# Redesigning a Minibinder Against a Marseillevirus HEPN Domain

The target is a HEPN domain-containing protein from an unclassified Marseillevirus.

Target sequence: MSEEFLKAAENVQKILDALRHRKENYEKDIPQKEASKMFELSIALNVAKKFLLEHKVKETTFTLMKYNVTAQNINSLVEKEKRPQVSRNYKELSDWLISRNFS

Starting binder, our first template: MDLLDRLEELLKAAPDGDAIVIDVAIFEIRKAGDDPEQRARVARKMLKILRKNGGSASPLFRELATALEEFLDDYDRRRRRRR

The two are predicted to dock like this:
């Protein structure tokens, strides 16, 4: 597996880890509507990671677009302290996907 | 077996990256409370999302989908009997 795809998958995994870090918080204070958003984003991110590990760039991009996976939507669901890291992970992923789709 | 009990077993078996999906599924079902109708509504939404991405999902996602399907089948059967 190429190092570039592993790095992209790592960025996705770090975003997933940030969502999971809220486990104790979302059990107590997260409204049902936000929990549903977290489930949908978690599915989309896991599918995107699988496509990255299979070297499927266009399918990854399509999945993120289809489910409106954006830094803003992710950061609405993660703890404030995790948002700078999530933003960096998302930017690195997004920049890389743009580069691969136009190279 | 109760839906939540089944989901907790899936969580124990979940590899690293898939665990978050099961965690959130458990949370959504618990947040719906004990009302079977509310749980069914949430389960249908989760199943729709899983099926939209379905055939490419991990074996764990397929087990999650099966658990939700069986819960919904049981709910639908009980609802018909009340008529």
């Amino acid at each position: 597996m190429s190092e570039e795809f592993l790095k992209a998958a790592e960025n996705v995994q770090k975003i997933l880890d940030a969502l999971r870090h809220r486990k104790e918080n979302y059990e107590k204070d997260i409204p049902q509507k936000e929990a549903s958003k977290m489930f949908e984003l978690s599915i989309a991110l896991n599918v995107a990671k699988k496509f990255l590990l299979e070297h499927k760039v266009k399918e990854t991009t399509f999945t993120l677009m289809k489910y409106n996976v954006t830094a803003q939507n992710i950061n609405s669901l993660v703890e404030k302290e995790k948002r700078p890291q999530v933003s960096r992970n998302y930017k690195e992923l997004s920049d890389w996907l743009i580069s691969r789709n136009f190279s | 077996m109760d839906l939540l009990d089944r989901l907790e077993e899936l969580l124990k078996a979940a590899p690293d990256g898939d665990a978050i999906v099961i965690d959130v599924a458990i949370f959504e079902i618990r947040k719906a409370g004990d009302d079977p109708e509310q749980r069914a509504r949430v389960a249908r939404k989760m199943l729709k999302i899983l099926r939209k991405n379905g055939g490419s999902a991990s074996p764990l996602f397929r087990e999650l989908a099966t658990a939700l399907e069986e819960f919904l089948d049981d709910y639908d059967r009980r609802r018909r009997r009340r008529r």

Every claim about binding here is read from predicted structures; nothing has been measured.

## Aspartate 23 to methionine, methionine 46 to isoleucine

We begin with two swaps. On the binder's helix 2, Asp23 forms salt bridges with the target's Arg20 and Lys23. On helix 3, the binder's Met46 packs against the target's Phe39. For this double variant, binding to the target probably deteriorates, and by a wide margin, so the template stays. The model finds no dependable placement for the candidate, which leaves no new contacts to read. Methionine has no charge to offer two basic residues, which may be part of the trouble, but the swaps are not separated.

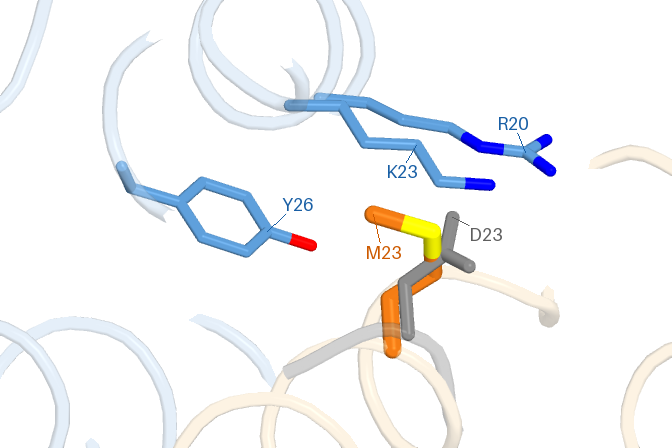
Close-up of aspartate 23 to methionine, laid onto the earlier design's pose, with the old side chain gray, the new one orange and the target's Arg20, Lys23 and Tyr26 blue. In every panel, a dashed line is a polar contact in that particular model; the description keeps to bonds found in a majority of the models.

## Leucine 50 to phenylalanine, serine 56 to asparagine

Next, the binder's Leu50, on helix 3, rests against the target's Ile43. Ser56 sits in a loop and has no steady partner on the target. In silico, this pair of swaps should lower affinity for the target, and heavily. The template is unchanged. Again the predicted pose is too uncertain to interpret. Phenylalanine is bulkier than leucine and may crowd a spot that suits a smaller side chain, though asparagine 56 came along too.

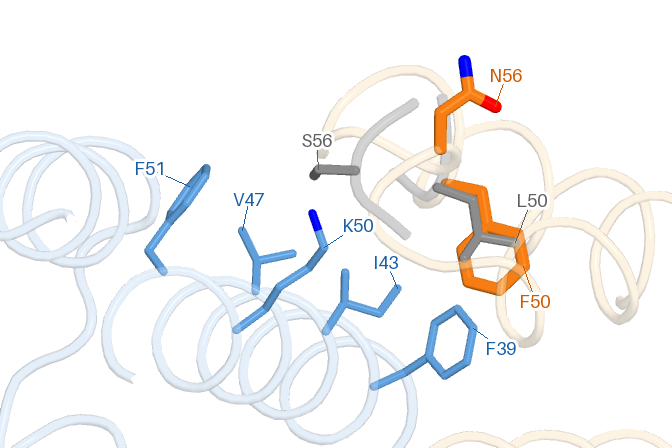
Close-up of leucine 50 to phenylalanine and serine 56 to asparagine, with the target's Phe39, Ile43, Val47, Lys50 and Phe51.

## Glutamate 28 to arginine, leucine 64 to tryptophan

Glu28, on the binder's helix 2, packs against the target's Ala35 and Ser36 and hydrogen-bonds to Ser36, including its backbone. Leu64, on helix 4, packs against the target's Phe39. The double variant should bind the target far less tightly than the template, which we therefore keep. No trustworthy pose emerges. Tryptophan is much larger than leucine, so crowding is one possible cause, but this candidate cannot say which swap does the damage.

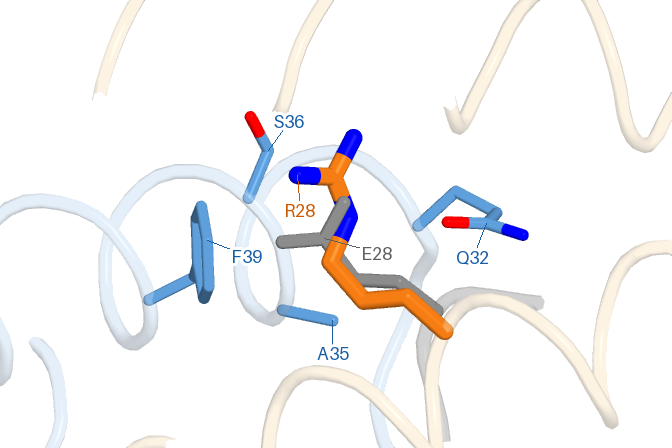
Close-up of glutamate 28 to arginine, with the target's Gln32, Ala35, Ser36 and Phe39.

## Aspartate 16 to serine, glycine 17 to aspartate

Now we move to the start of helix 2. The binder's Asp16 only grazes the target's Arg20, while Gly17 makes a backbone hydrogen bond to the target's Asn46. With both swaps installed, the binder will, by prediction, prove a superior binder, and it becomes the new template. Ser16 now makes a backbone hydrogen bond to the target's Arg20, and Asp17 forms a salt bridge with the target's Lys49. A negative charge beside that lysine is a likely benefit, although the two swaps arrive together.

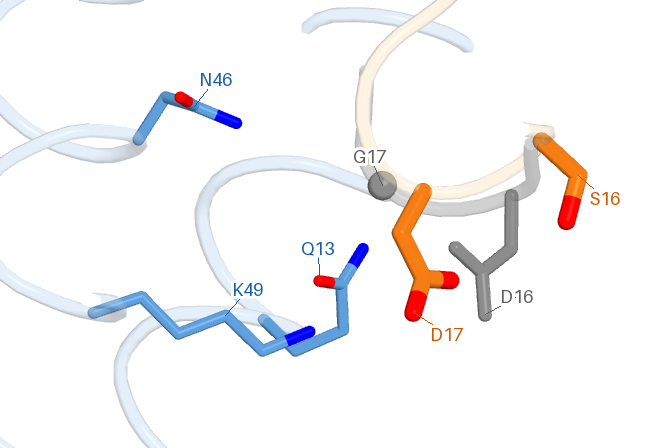
Close-up of glycine 17 to aspartate and aspartate 16 to serine, with the target's Gln13, Asn46 and Lys49.

## Phenylalanine 27 to serine, glutamate 28 to threonine

In the new template, the binder's Phe27 packs against the target's Lys23, Glu27, Ile30 and Ala35. Its neighbor Glu28 packs on the target's Ala35 and Ser36, hydrogen-bonds to Ser36, and makes a backbone hydrogen bond to Gln32. Set against the template, the double variant's predicted binding is found to be inferior, so it is dropped. Ser27 keeps only glancing contact with the target's Lys23 and Glu27, and Thr28 keeps only the backbone bond. Serine is small and polar, so lost packing probably matters, but threonine may contribute.

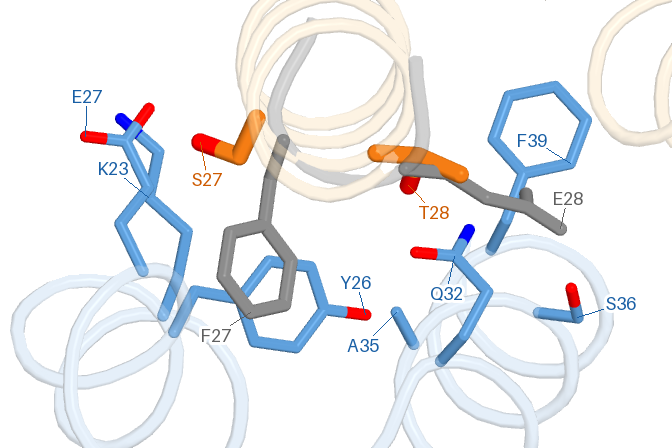
Close-up of glutamate 28 to threonine and phenylalanine 27 to serine, with the target's Lys23, Tyr26, Glu27, Gln32, Ala35, Ser36 and Phe39.

## Asparagine 53 to leucine

Here is a single swap, on helix 3. The binder's Asn53 packs against the target's Val47 and Tyr67, hydrogen-bonds to Lys66, and makes a backbone hydrogen bond to Tyr67. Honestly, on these predictions, the leucine mutant looks like an improvement, and it takes over as template. Leu53 gives up those hydrogen bonds but packs on the target's Ile43, Val47 and Tyr67. A nonpolar side chain probably suits these largely nonpolar neighbors better than asparagine does.

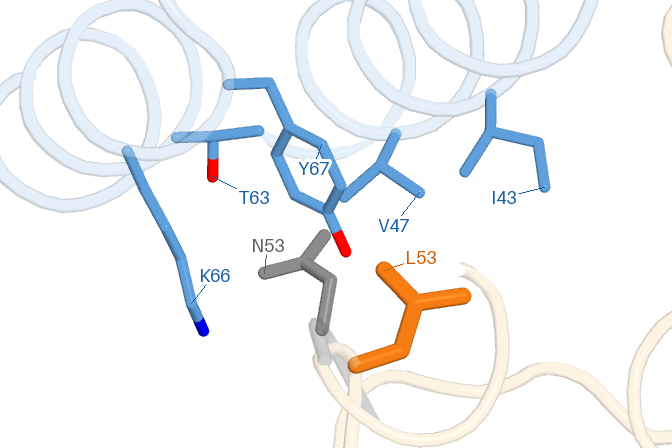
Close-up of asparagine 53 to leucine, with the target's Ile43, Val47, Thr63, Lys66 and Tyr67.

## Phenylalanine 27 to valine

Back to the binder's Phe27 on helix 2, this time alone. It still packs on the target's Lys23, Glu27, Ile30 and Ala35. For the valine variant, binding to the target probably deteriorates, and the template stands. Val27 still meets the target's Lys23 and Glu27 but no longer packs on Ile30 or Ala35. Valine is nonpolar too, so the likely shortfall is size: it is simply smaller than phenylalanine.

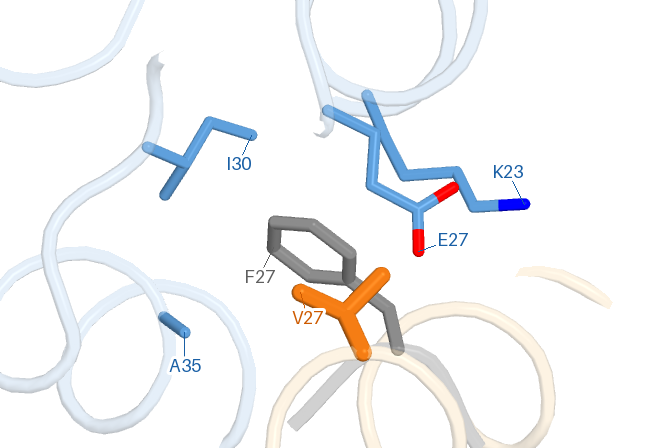
Close-up of phenylalanine 27 to valine, with the target's Lys23, Glu27, Ile30 and Ala35.

## Lysine 31 to isoleucine, valine 42 to glutamine, leucine 50 to methionine, leucine 64 to methionine

Four swaps at once. On helix 2, the binder's Lys31 hydrogen-bonds to the backbone of the target's Glu27 and Ile30 and packs on Pro31 and Gln32. On helix 3, Val42 brushes the target's Gln32, and Leu50 packs on Phe39 and Ile43. Leu64, on helix 4, packs on Phe39. In silico, the combination should lower affinity for the target by a large amount, so we keep the template. There is no reliable pose to inspect. Isoleucine cannot replace lysine's hydrogen bonds, which may hurt, but four swaps together hide the cause.

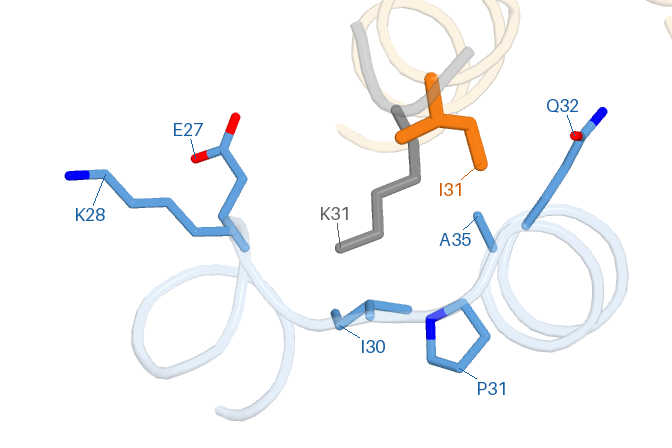
Close-up of lysine 31 to isoleucine, with the target's Glu27, Lys28, Ile30, Pro31, Gln32 and Ala35.

## Lysine 45 to glutamate, leucine 50 to isoleucine

Both of these sit on helix 3. The binder's Lys45 packs on the target's Ser36, and Leu50 packs on Phe39 and Ile43. The double variant should bind the target more tightly than the template, and it is carried forward. Curiously, the contacts thin out: Glu45 has no steady partner on the target, and Ile50 keeps only Phe39. The listed contacts do not explain the predicted gain, and neither swap can claim it.

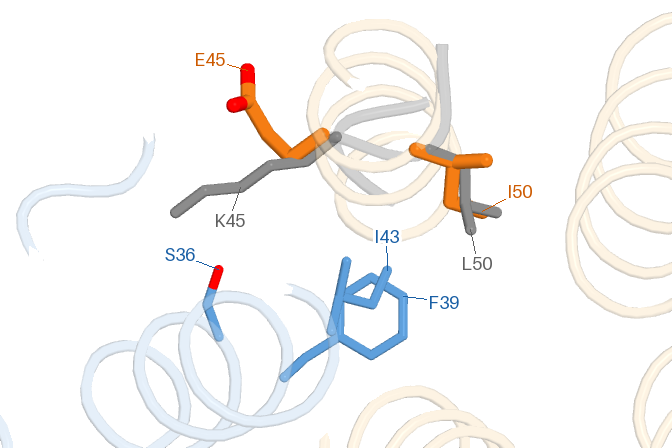
Close-up of leucine 50 to isoleucine and lysine 45 to glutamate, with the target's Ser36, Phe39 and Ile43.

## Isoleucine 20 to threonine, valine 24 to isoleucine, isoleucine 49 to glutamine, serine 58 to phenylalanine

Another set of four. On helix 2, the binder's Ile20 packs on the target's Leu16 and Arg20, and Val24 on Met38 and Phe39. On helix 3, Ile49 packs on Phe39 and Glu40 and makes a backbone hydrogen bond to Tyr67. Ser58, in a loop, has no steady target contact. With all four installed, the binder will, by prediction, prove a superior binder and the next template. Thr20 and Ile24 keep their neighbors, while Gln49 loses Phe39. Phe58 now packs on the target's Val47, Lys50 and Phe51; this added aromatic surface may help, but the gain belongs to the set.

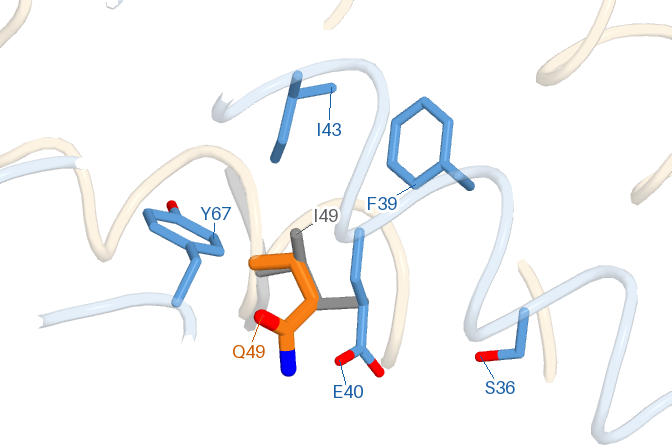
Close-up of isoleucine 49 to glutamine, with the target's Ser36, Phe39, Glu40, Ile43 and Tyr67.

## Aspartate 18 to serine, glutamine 49 to arginine

The binder's Asp18, on helix 2, hydrogen-bonds to the target's Asn46 and forms a salt bridge with Lys50. Gln49, on helix 3, packs on the target's Glu40 and makes a backbone hydrogen bond to Tyr67. Set against the template, this candidate's predicted binding is found to be far inferior, and it goes no further. Ser18 merely skims Asn46, and the salt bridge is gone; Arg49 packs on Phe39 and Glu40. Losing a charge pair could cost something, but the contacts do not account for so large a drop.

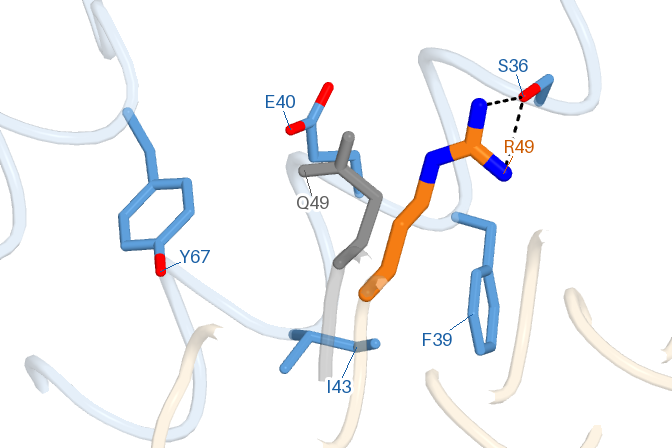
Close-up of glutamine 49 to arginine, with the target's Ser36, Phe39, Glu40, Ile43 and Tyr67.

## Glutamate 37 to aspartate, alanine 57 to glutamine

Neither the binder's Glu37, on helix 3, nor its Ala57, in a loop, has a steady partner on the target. Honestly, by prediction, the double mutant looks like a wash, and the template stays put. Asp37 remains without a contact, and Gln57 just grazes the target's Phe51. Aspartate also preserves glutamate's charge, so a small effect is unsurprising.

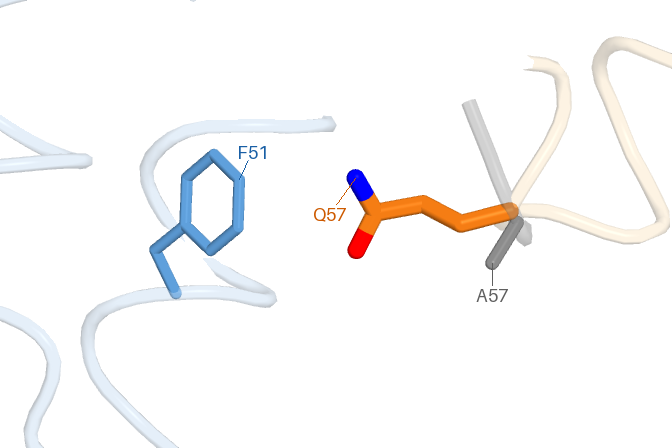
Close-up of alanine 57 to glutamine, with the target's Phe51.

## Valine 21 to alanine

One swap, on helix 2. The binder's Val21 packs on the target's Ser42, Ile43 and Asn46. For the alanine variant, binding to the target probably deteriorates, and badly, so the template holds. Ala21 still touches Ser42 and Ile43 but loses Asn46, and the binder's Asp18 drops its hydrogen bond to that same asparagine. Alanine's smaller nonpolar surface is the likely reason, though the size of the drop exceeds what these modest contact changes suggest.

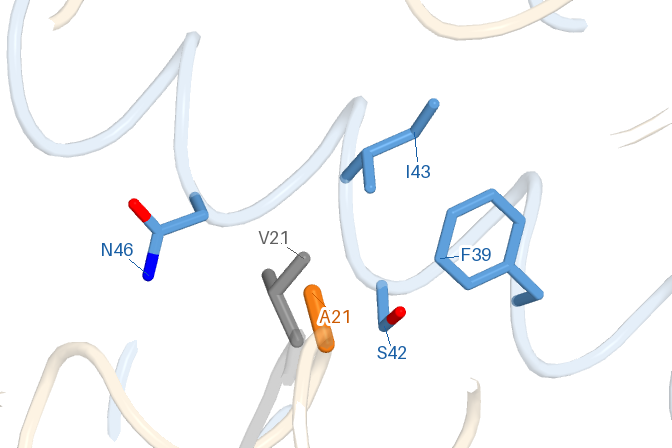
Close-up of valine 21 to alanine, with the target's Phe39, Ser42, Ile43 and Asn46.

## Glutamate 28 to arginine, methionine 46 to glycine

Arginine returns at binder position 28, with a different partner. Glu28 packs on the target's Ala35 and Ser36, hydrogen-bonds to Ser36, and makes a backbone bond to Gln32. Met46, on helix 3, packs on Phe39. In silico, the pair should not alter affinity for the target, so the template is kept. Arg28 retains the backbone bond and the packing and adds Phe39, while Gly46 hardly reaches that phenylalanine. Arginine's longer side chain may make up for what glycine lacks.

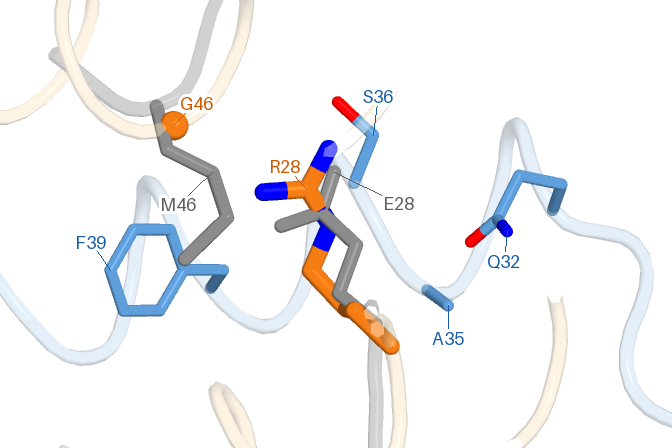
Close-up of glutamate 28 to arginine and methionine 46 to glycine, with the target's Gln32, Ala35, Ser36 and Phe39.

## Aspartate 18 to glutamine, leucine 72 to valine

We return to the binder's Asp18, with its hydrogen bond to the target's Asn46 and salt bridge to Lys50. Leu72, on helix 4, has no steady target contact. The double variant should bind the target more tightly than the template, and it replaces it. Gln18 only brushes Asn46, and Val72 stays clear of the target. Elsewhere, the binder's Ser16 gains a hydrogen bond to the target's Gln13, and Thr20 one to the backbone of Leu16. These may help, but nothing shows which swap brings them.

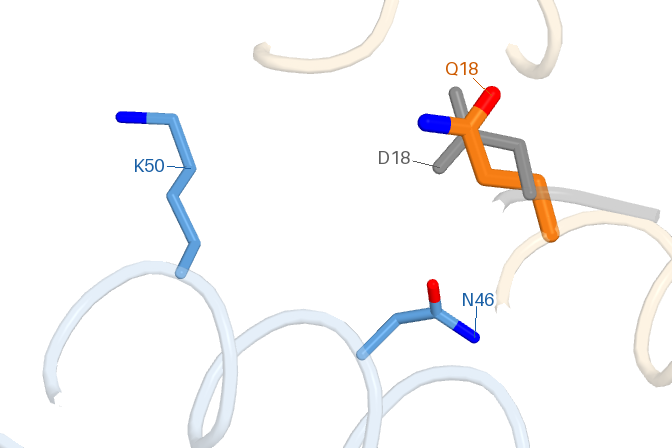
Close-up of aspartate 18 to glutamine, with the target's Asn46 and Lys50.

## Aspartate 23 to glutamate, lysine 31 to leucine

Both swaps lie on helix 2. The binder's Asp23 now packs on the target's Arg20 and forms salt bridges with Arg20 and Arg22. Lys31 hydrogen-bonds to the backbone of Glu27 and Ile30 and packs on Ile30, Pro31 and Gln32. With both installed, the binder will, by prediction, prove an inferior binder, and the template remains. Glu23 keeps Arg20 but loses Arg22; Leu31 keeps only Gln32. Leucine cannot make lysine's hydrogen bonds, a plausible cost, but the glutamate may share the blame.

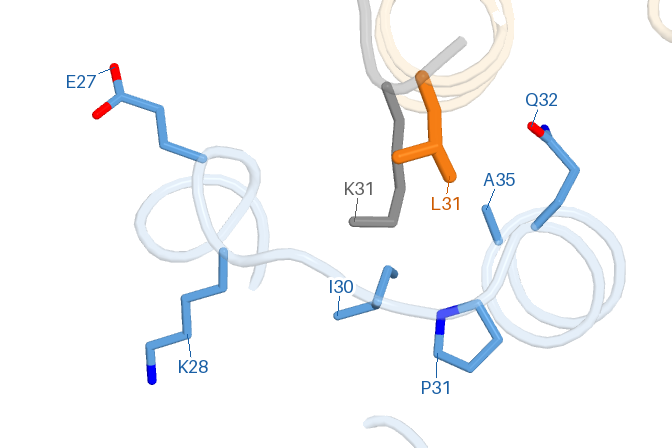
Close-up of lysine 31 to leucine, with the target's Glu27, Lys28, Ile30, Pro31, Gln32 and Ala35.

## Threonine 20 to tyrosine, aspartate 23 to glutamate

Glutamate 23 comes back with a new companion. The binder's Thr20 hydrogen-bonds to the backbone of the target's Leu16 and packs on Leu16 and Arg20; Asp23 bridges Arg20 and Arg22. Set against the template, the double variant's predicted binding is found to be far inferior, so nothing is carried forward. Tyr20 shifts to Leu19, Arg20 and Lys23, with its hydrogen bond now to the backbone of Leu19. Glu23 again keeps only the Arg20 bridge. Tyrosine's bulk may disturb its surroundings, but the pair is not untangled.

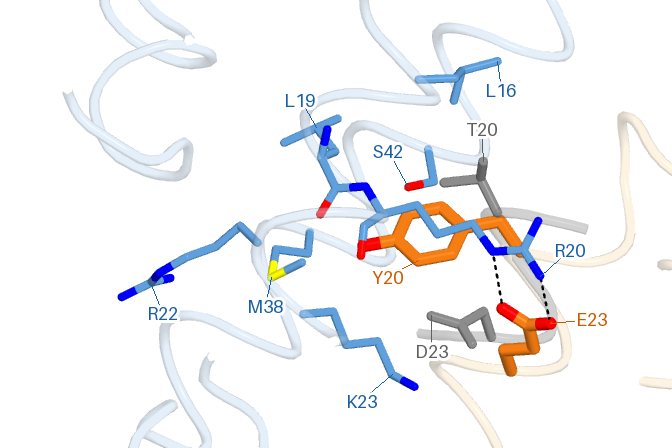
Close-up of threonine 20 to tyrosine and aspartate 23 to glutamate, with the target's Leu16, Leu19, Arg20, Arg22, Lys23, Met38 and Ser42.

## Glutamate 28 to asparagine, leucine 53 to methionine

The binder's Glu28 hydrogen-bonds to the backbone of the target's Ser36, packs on Ala35 and Ser36, and makes its backbone bond to Gln32. Leu53, on helix 3, packs on Glu40, Ile43, Ala44 and Tyr67. Honestly, by prediction, this mutant looks like a wash, and the template is not replaced. Asn28 hydrogen-bonds to Gln32 and to the backbone of Ala35 and Ser36, while Met53 touches the same four residues as leucine. Both replacements keep the general character of the originals, polar at 28 and nonpolar at 53, which probably explains the tie.

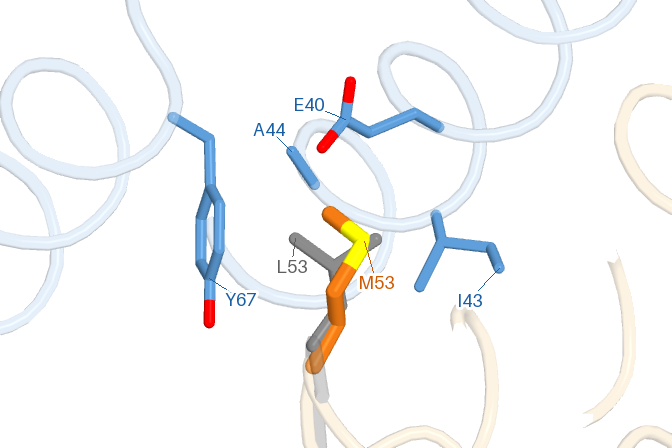
Close-up of leucine 53 to methionine, with the target's Glu40, Ile43, Ala44 and Tyr67.

## The best design

The overall best is the candidate that brought in glutamine 18 and valine 72, on top of the swaps carried before it. It is predicted to bind far better than the starting binder.

Best binder sequence: MDLLDRLEELLKAAPSDQATVIDIAIFEIRKAGDDPEQRARVAREMLKQIRKLGGSAFPLFRELATALEEFVDDYDRRRRRRR

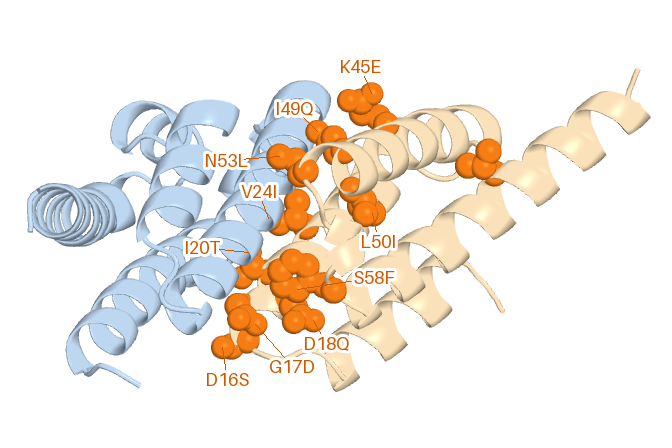
The whole final complex, target pale blue and binder pale orange, with the side chains that differ from the start as orange spheres.

## What this target wants from a binder

The predictions favor a binder whose helix 2 carries much of the interface, with helix 3 beside it. The clearest lessons come from single swaps. Position 21 wants valine rather than alanine, against the target's Phe39, Ser42 and Ile43. Position 27 wants the full size of phenylalanine; valine falls short, and serine also loses in a pair. Position 53 wants a nonpolar side chain: leucine beats asparagine, and methionine looks equivalent in a pair.

Charge comes next, with more doubt. The target offers basic residues, and the predictions favor aspartate at 17, near Lys49, and at 23, near Arg20 and Arg22. Methionine or glutamate at 23 loses each time, but always with a partner. Position 18 does not seem to need its aspartate: glutamine sits in an improved pair, serine in a failed one. Lysine looks worth keeping at 31, where both nonpolar replacements appear in losing combinations.

Some positions seem forgiving. Position 28 accepts arginine or asparagine in pairs that tie, although arginine also appears in a failed pair. Glycine at 46 ties as well, beside arginine 28.

Other preferences rest on combinations alone: isoleucine at 50 over phenylalanine or methionine, threonine at 20 over tyrosine, glutamine at 49 over arginine, leucine kept at 64, and phenylalanine at 58. What to avoid, on these predictions, is trimming the nonpolar side chains at 21 and 27, and, more tentatively, giving up the acidic group at 23 or forcing extra bulk into positions 20, 50 and 64.